Q: The target is a DUF4160 domain-containing protein from Eubacteriales, with this sequence: MPQIFKFGGYIIFFWSNENKPTEPIHIHIAKHDPRANSTKVWITKKGKTLVCNNNSQIPSKDLRKLLVFIEANSKEIMEKWYEYFGEITYYC

The starting binder is a nanobody of 116 residues: QLQLVESGGGLVQAGGSLRLSCTASGSTGNMGWFRQGPGKEREFVAYIVTNIDLSYYADSVKGRFTISRDNAKNTLYLQMNSLKSEDTAVYYCAAFSAEPPDLLVWGKGTRVTVSS

A model of the two together, with the target as the first chain:
């Protein structure tokens, strides 16, 4: 499982062992331990974020800062995704 | 199957206000508004995370638009103030379903036209 970034005591990552997906690009956020059900965030083609769920129960203040950070780094996240999966799709 | 129905669109003069509504047919997860202007791709406008007090906006609408939700009415709102001609678009409601699959569901849209 690649660890993409650390920010504000959080780990931002995606699972490299996901099924070869038709799923759009997304990332997870965890405080300490990455888990299958960690907070899930979709990344749009224009580099915005859509919080699918917040299963890691990240407080709104921290989540707001994390989303700003993810959006600022969305191009690097897209590049890493493409390197691992060889394809990239978006919800929007 | 979750269905979303938008309303409140119309013709408004620049500087004016409109409030869009989106009523969901059942339980939803997080919800948001998107728009598609003439000749443009659909773009993000505003989003609300329902299980915490978090909303966020596209830079182009910050300070002018407010997203909110009435859980009792199962309705999402977009208050649009200080409208500009560039806000002219079809506005779409979107929601994640409360049950799998983990798919974003779209409404059919409501048209907003801002004239000078």
């Amino acid at each position: 499982m690649p660890q993409i970034f650390k920010f504000g005591g959080y780990i931002i990552f995606f699972w490299s062992n996901e099924n070869k997906p038709t799923e759009p690009i997304h990332i997870h956020i965890a405080k300490h331990d990455p888990r299958a059900n960690s907070t899930k965030v979709w990344i749009t083609k224009k580099g915005k974020t859509l919080v699918c769920n917040n299963n890691s129960q990240i407080p709104s203040k921290d989540l707001r800062k994390l989303l700003v950070f993810i959006e600022a780094n969305s191009k690097e996240i897209m590049e890493k995704w493409y390197e691992y999966f060889g394809e990239i799709t978006y919800y929007c | 199957q979750l269905q979303l129905v938008e309303s409140g669109g119309g013709l408004v003069q620049a500087g004016g206000s409109l409030r869009l509504s989106c009523t969901a047919s059942g339980s939803t997860g997080n919800m948001g508004w998107f728009r598609q202007g003439p000749g443009k791709e659909r773009e993000f406008v505003a989003y609300i995370v329902t299980n915490i007090d978090l909303s966020y906006y596209a830079d182009s609408v910050k300070g002018r638009f407010t997203i909110s939700r009435d859980n009792a009415k199962n309705t999402l709102y977009l208050q649009m103030n200080s409208l500009k001609s560039e806000d002219t678009a079809v506005y779409y409601c979107a929601a994640f379903s409360a049950e799998p699959p983990d798919l974003l569901v779209w409404g059919k849209g409501t048209r907003v036209t801002v004239s000078s």

How does it sit on the target?

A: Every structure and binding outcome here is a computed prediction, with nothing measured in an experiment. Numbering runs sequentially along each chain and follows no antibody scheme.

The binder lies against a target strand that includes Thr49, Leu50, Val51 and Cys52. Binder Asn30, Tyr47 and Tyr56 hydrogen-bond to its backbone, while binder Phe34, Phe44, Val49 and Phe96 pack along it. Binder Ile52 and Leu54 rest on a target helix, binder Leu104 and Trp106 meet the target's C-terminal end, and binder Glu41 and Asp102 form salt bridges with target Lys45 and Lys40, respectively. This design is our first baseline, the best so far, against which binder edits are judged.

Q: The first trial makes Asn51Met and Tyr56Met. Asn51 has no stable target contact; Tyr56 hydrogen-bonds to the backbone of target Thr49 and Val51 and packs against Thr49 and Leu67. How does the variant fare against the baseline?

A: It is predicted to fare worse, so the baseline stays. Binder Met51 makes no stable contact, and Met56 only grazes target Thr49 and Glu71. Contacts with target Leu63 and Tyr91 also disappear, though binder Leu104 reaches target Trp42. Losing the tyrosine's hydrogen bonds is a likely cause, but the edits are not separated.

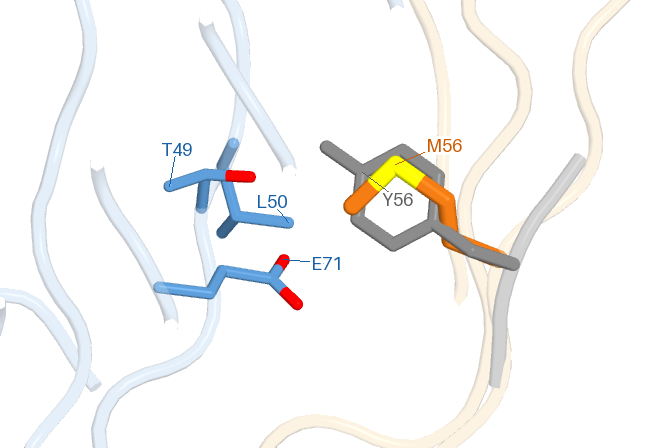
Tyr56Met near target Thr49, Leu50 and Glu71, with the old binder laid onto the new pose, the old side chain gray, the new one orange and target residues blue. Only one of the repeated predictions is pictured each time, with dashes for its possible hydrogen bonds; the text follows the consensus of the predictions, so the two can differ.

Q: Binder Leu54 lies against target Leu63 and Arg64. If we make Leu54Tyr along with Asn51Thr, do we lose affinity?

A: Yes, predicted affinity falls, and neither edit is kept. Thr51 has no lasting contact. Tyr54 touches target Arg64 and Leu67, leaving Leu63 to binder Ile52, and binder Asp102 loses its backbone hydrogen bond to target Tyr91. The ring may fit the helix less well than leucine.

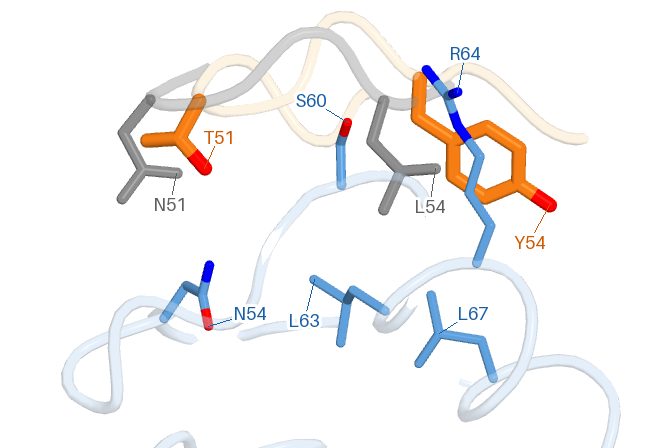
Leu54Tyr and Asn51Thr, with target Ser60, Leu63, Arg64 and Leu67.

Q: Binder Tyr47 packs against target Leu50 and Val51 and hydrogen-bonds to the latter's backbone; binder Phe96 touches target Trp42 and Cys52. Should I worry about binding with Tyr47Ile and Phe96Leu?

A: Yes, binding is predicted to worsen greatly, and both are dropped. No reliable pose emerges. Isoleucine has no side-chain hydrogen bond to offer the strand, which may matter, though either edit could be responsible.

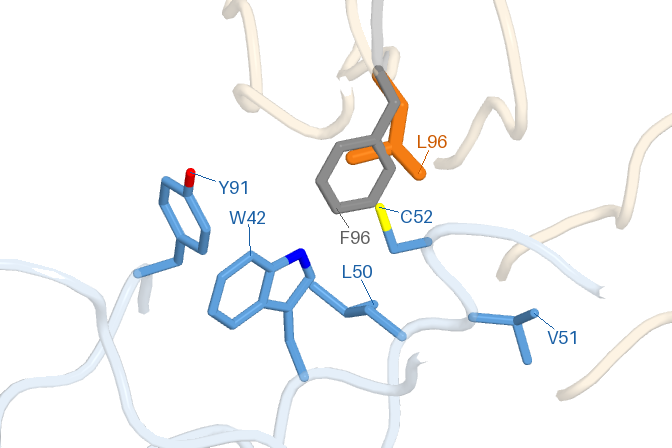
Phe96Leu laid onto the earlier design's pose, near target Trp42, Leu50 and Cys52.

Q: Binder Asp102 pairs with target Lys40, touches Cys52 and makes a backbone hydrogen bond to Tyr91. Evaluate Asp102Glu with Asn51Asp, at that noncontacting position: better binder, worse or equivalent?

A: A better binder, by prediction, and both edits enter the baseline. Asp51 has no stable target contact. Glu102 still touches target Cys52 but gives up the salt bridge and hydrogen bond. These contacts don't explain the gain, and neither edit can take sole credit.

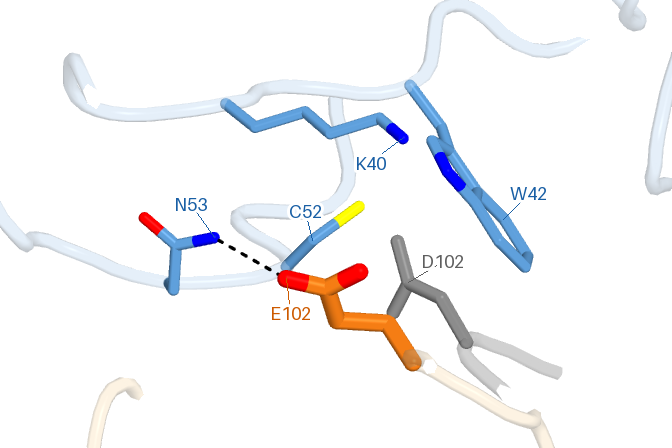
Asp102Glu, with target Lys40, Trp42, Cys52 and Asn53.

Q: Binder Ser55 now has a backbone hydrogen bond to target Arg64, and binder Tyr56 still holds the strand. True or false: Ser55Tyr with Tyr56Leu binds less tightly than the baseline.

A: True, it is predicted to bind far less tightly, so the baseline stands. The variant cannot be placed with confidence. Leucine, like methionine, lacks the hydroxyl for bonding to the strand, though the added bulk at binder position 55 could also contribute.

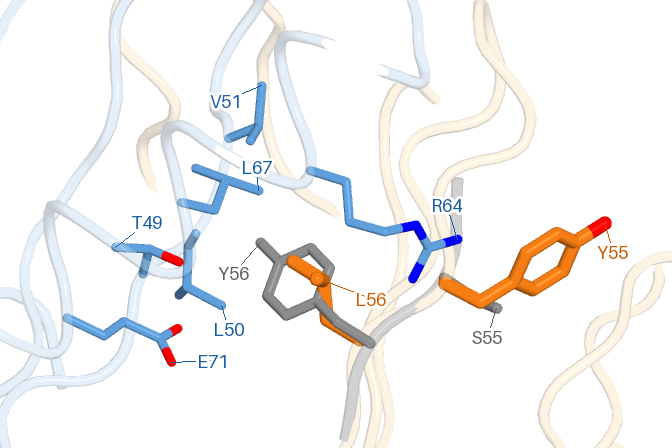
Tyr56Leu and Ser55Tyr laid onto the earlier design's pose, near target Thr49, Val51, Arg64 and Leu67.

Q: Tyr47Arg and Tyr56Arg replace both tyrosines that bond to the backbone of target Val51. Would this variant bind better or worse than the baseline?

A: Far worse in the prediction, and it is set aside. There is no dependable pose. Arginine can donate hydrogen bonds, but a flexible, charged chain is probably a poor substitute for a ring on this largely nonpolar patch.

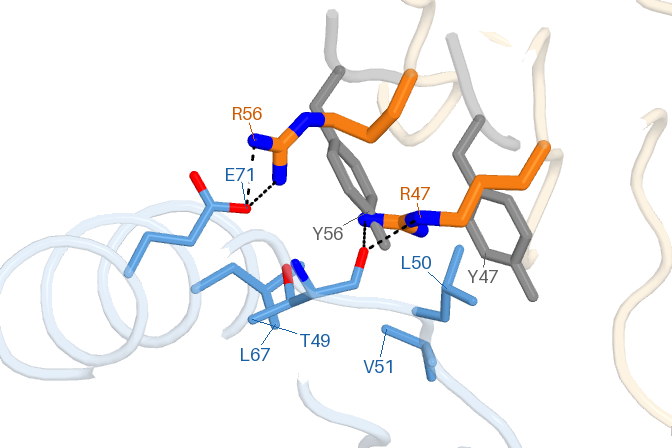
Tyr56Arg and Tyr47Arg, with target Thr49, Leu50, Val51 and Leu67.

Q: Leu54Gln alone changes the residue resting on target Leu63 and Arg64. How does it fare?

A: Far worse, as modelled, so leucine stays. The pose becomes uncertain. Glutamine is similar in size but polar, which suggests that this spot on the helix needs a hydrophobic partner.

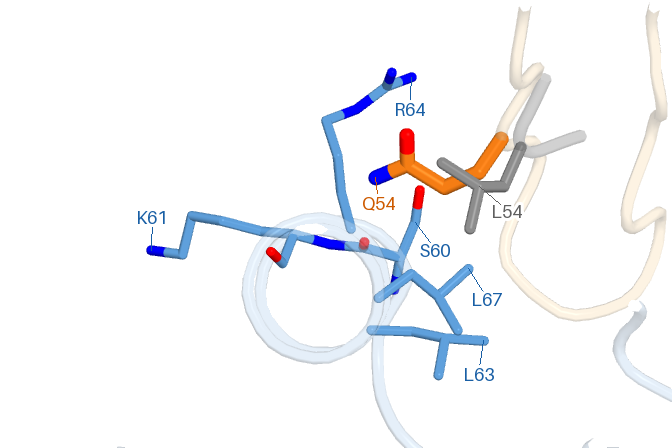
Leu54Gln laid onto the earlier design's pose, near target Ser60, Leu63, Arg64 and Leu67.

Q: Binder Thr50 has no consistent contact with the target. If we make Thr50Ile, do we lose affinity?

A: No, we gain predicted affinity, and Ile50 joins the baseline. It has no consistent contact either, so the interface offers no direct explanation. It might help position its binder neighbors Val49 and Ile52, but that is conjecture.

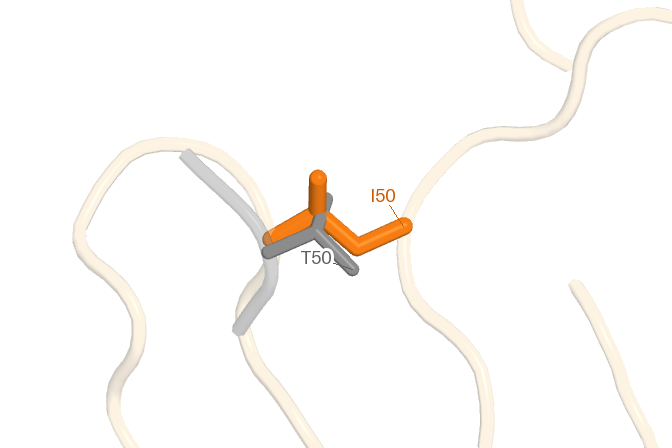
Thr50Ile, with no target residue close enough to be drawn.

Q: Binder Asn30 hydrogen-bonds to the backbone of target Val51, and binder Leu104 leans on target Tyr91. Are Asn30Ile and Leu104Val cause for concern?

A: Yes, computed binding worsens sharply, and neither carries forward. No trustworthy pose results. Isoleucine removes the hydrogen-bonding amide and valine shortens the reach toward target Tyr91; either could account for the loss.

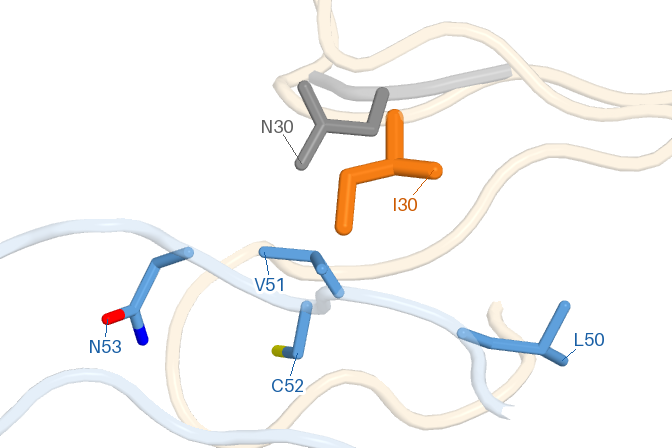
Asn30Ile laid onto the earlier design's pose, near target Leu50, Val51, Cys52 and Asn53.

Q: Binder Ile52 touches target Ser60 and Leu63, and binder Ser55 has its backbone bond to target Arg64. How would you rate Ile52Leu with Ser55Gln: better, worse or equivalent?

A: A worse predicted binder, leaving the baseline unchanged. Gln55 preserves the backbone bond, while Leu52 keeps target Ser60 but loses Leu63. Isoleucine's branching may suit the helix better, although a cost from Ser55Gln cannot be excluded.

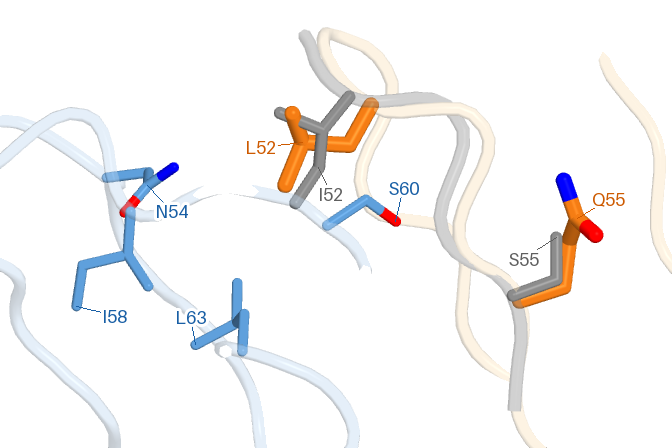
Ile52Leu and Ser55Gln, with target Asn54, Ile58, Ser60 and Leu63.

Q: Ile52His changes that same partner of target Ser60 and Leu63 by itself. True or false: it binds less tightly than the baseline.

A: True, it is expected to bind far less tightly, and isoleucine remains. The variant has no convincing placement. A flat, more polar ring probably cannot reproduce isoleucine's packing against the helix.

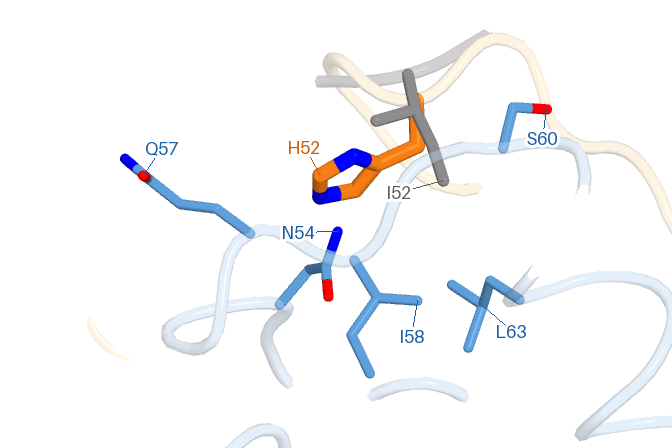
Ile52His laid onto the earlier design's pose, near target Ile58, Ser60 and Leu63.

Q: Binder Phe96 sits against target Trp42 and Cys52, while binder Glu99 has no stable contact. Would Phe96Val with Glu99Ser bind better or worse?

A: Better than the baseline, the prediction says, and both edits are adopted. Val96 keeps both contacts, and Ser99 makes no stable one. Binder Leu104 gains packing against target Trp42 and a backbone hydrogen bond to target Tyr91. The smaller valine may let the loop settle closer, but removing the glutamate's charge could also help.

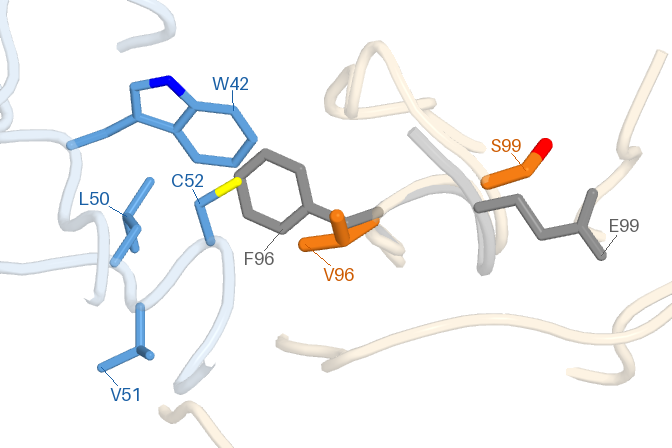
Phe96Val and Glu99Ser, with target Trp42, Leu50, Val51 and Cys52.

Q: So binder Leu104 now touches target Trp42 and Tyr91. How does Leu104Met compare with the baseline?

A: It is predicted to fare worse and is not kept. Met104 retains both partners and the backbone hydrogen bond, so the contacts don't explain the difference. Methionine's greater flexibility may make it costlier to hold in place.

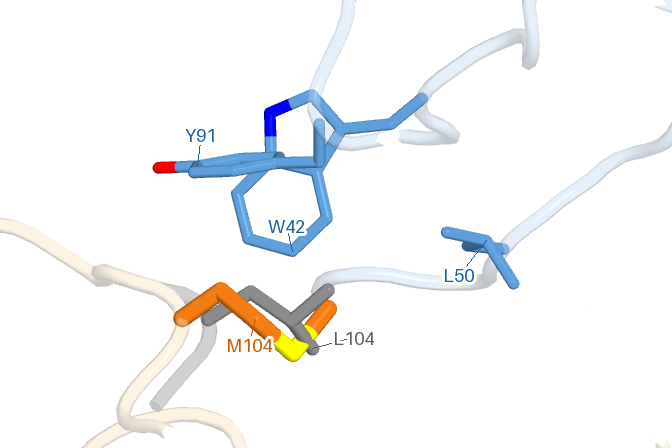
Leu104Met, with target Trp42, Leu50 and Tyr91.

Q: In the baseline, binder Glu102 touches target Cys52 and now hydrogen-bonds to target Asn53. Does Glu102Thr cost us affinity?

A: Yes, modelled affinity falls, so glutamate stays. Thr102 trades both contacts for packing against target Trp42, while binder Asn30 gains a bond to the backbone of target Cys52. Threonine is probably too short to reach target Asn53.

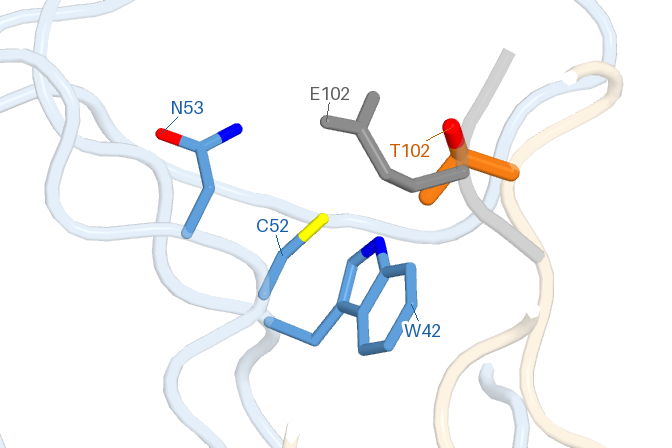
Glu102Thr, with target Trp42, Cys52 and Asn53.

Q: Ile50Thr and Glu102Asp restore two starting residues. Ile50 has no stable contact, and Glu102 meets target Cys52 and Asn53. Should I worry about binding?

A: Yes, it is predicted to worsen, and the baseline holds. Thr50 has no stable contact. Asp102 keeps target Cys52 and regains the Lys40 salt bridge but loses Asn53; binder Asn30 again bonds to the backbone of target Cys52. Shorter reach may matter, yet Thr50Ile helps on its own, so undoing it could explain the loss.

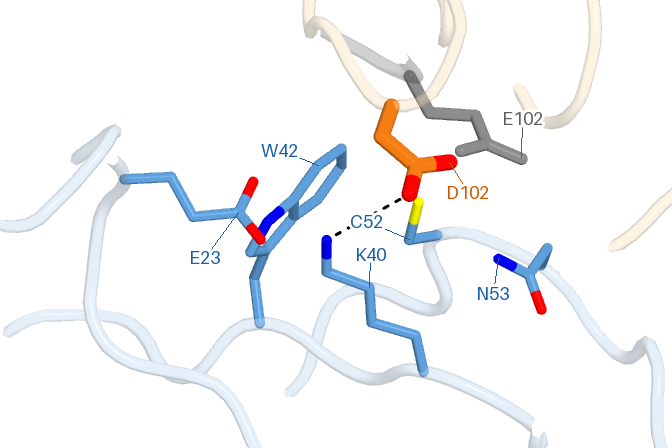
Glu102Asp, with target Lys40, Trp42, Cys52 and Asn53.

Q: Binder Leu54 contacts target Leu63 and Arg64, and binder Val96 contacts target Trp42 and Cys52. Evaluate Leu54Arg with Val96Ile: better, worse or equivalent?

A: A far worse binder in the prediction, so both are discarded. No reliable pose is found. Arginine would put a positive charge beside target Arg64, where polar glutamine already does poorly. That makes it the likelier cause, though Val96Ile is not tested alone.

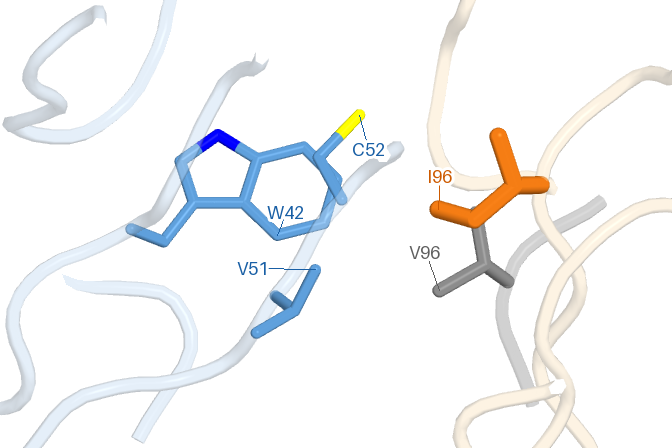
Val96Ile, with target Trp42, Val51 and Cys52.

Q: Binder Val49 rests on target Val51, and binder Leu104 on target Trp42 and Tyr91. True or false: Val49Leu with Leu104Tyr binds less tightly than the baseline.

A: True, predicted binding is far weaker, and neither edit is retained. The pose is too uncertain to assign contacts. Both side chains grow, so crowding at either site is plausible.

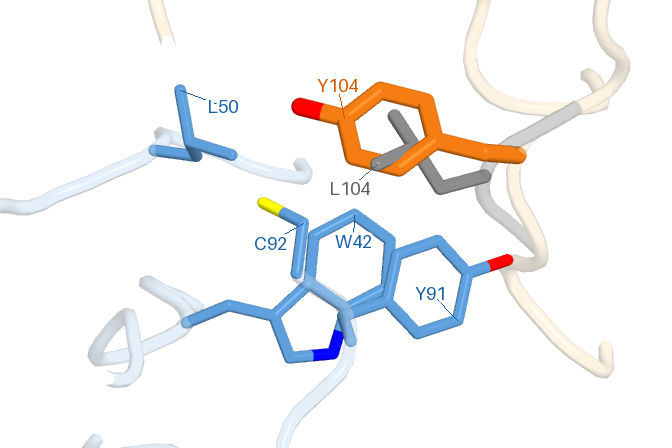
Leu104Tyr, with target Trp42, Leu50, Tyr91 and Cys92.

Q: Starting from those same contacts, would Val49Thr with Leu104Phe bind better or worse?

A: Far worse than the baseline, as computed, so nothing changes. Thr49 still touches target Val51. Phe104 packs against target Trp42, Leu50 and Tyr91 but loses the backbone hydrogen bond. The ring may displace the loop, and threonine brings a hydroxyl to a nonpolar contact; either could outweigh the added packing.

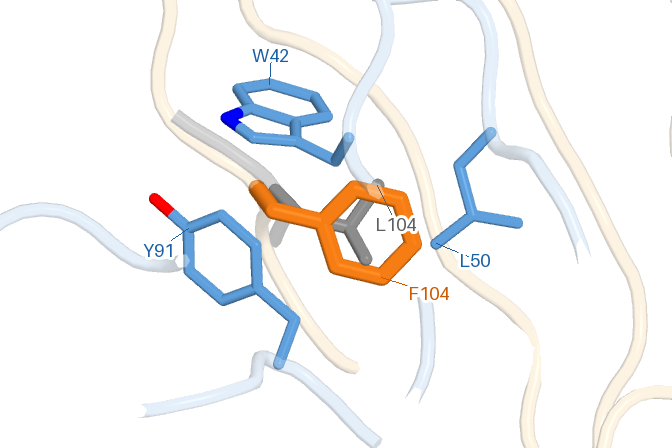
Leu104Phe, with target Trp42, Leu50 and Tyr91.

Q: Asn30Phe replaces the amide that bonds to the backbone of target Val51. How does that variant fare?

A: It is predicted to fare far worse, and asparagine stays. Phe30 packs against target Val51 without the hydrogen bond. Binder Ile52 shifts from target Ser60 and Leu63 to Asn54, and binder Phe44 loses target Lys48. New contacts from binder Leu54 to target Ser60 and binder Glu102 to target Lys40 do not compensate. The small amide probably helps keep the interface aligned.

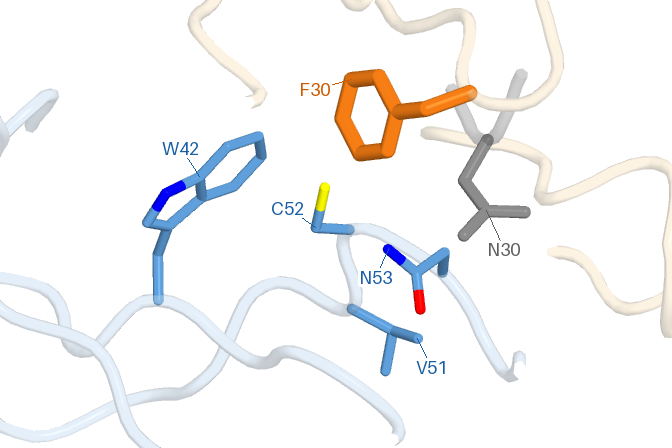
Asn30Phe, with target Trp42, Val51, Cys52 and Asn53.

Q: Which design comes out best overall?

A: The baseline carrying Thr50Ile, Asn51Asp, Phe96Val, Glu99Ser and Asp102Glu. It is predicted to bind far better than the start, and its interface is modelled with confidence. Its sequence is: QLQLVESGGGLVQAGGSLRLSCTASGSTGNMGWFRQGPGKEREFVAYIVIDIDLSYYADSVKGRFTISRDNAKNTLYLQMNSLKSEDTAVYYCAAVSASPPELLVWGKGTRVTVSS

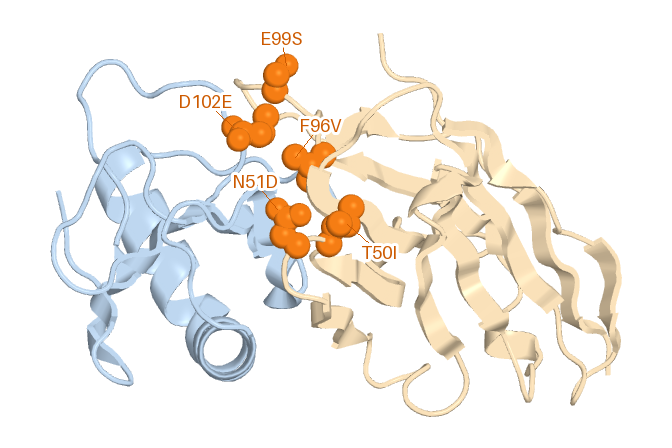
The whole final complex, with the target pale blue, the binder pale orange and side chains that differ from the start as orange spheres.

Q: What does this target want from a binder?

A: The predictions favor hydrogen bonds to the target's strand backbone at Thr49 and Val51, surrounded by nonpolar packing. On the binder, that means a small amide at 30 and tyrosines at 47 and 56, with valine at 49, though the evidence for the last three comes only from paired edits. Against the target helix, they favor branched hydrophobic residues, binder Ile52 and Leu54.

Around target Trp42, Cys52 and Tyr91, the favored binder combination is a compact Val96, a Leu104 that packs while keeping its backbone bond, and a Glu102 long enough to reach target Asn53. Binder Ile50 helps without stable contact, while Asp51 and Ser99 appear only in paired edits. Binder Phe34, Glu41, Phe44 and Trp106 also carry contacts, but no trial varies them.

The predictions argue against removing the strand hydrogen bonds, placing polar or charged residues at binder 52 and 54, or putting aromatic rings at 30 and, less certainly, 104. They also give no reason to pursue the salt bridge to target Lys40, which the best design does without.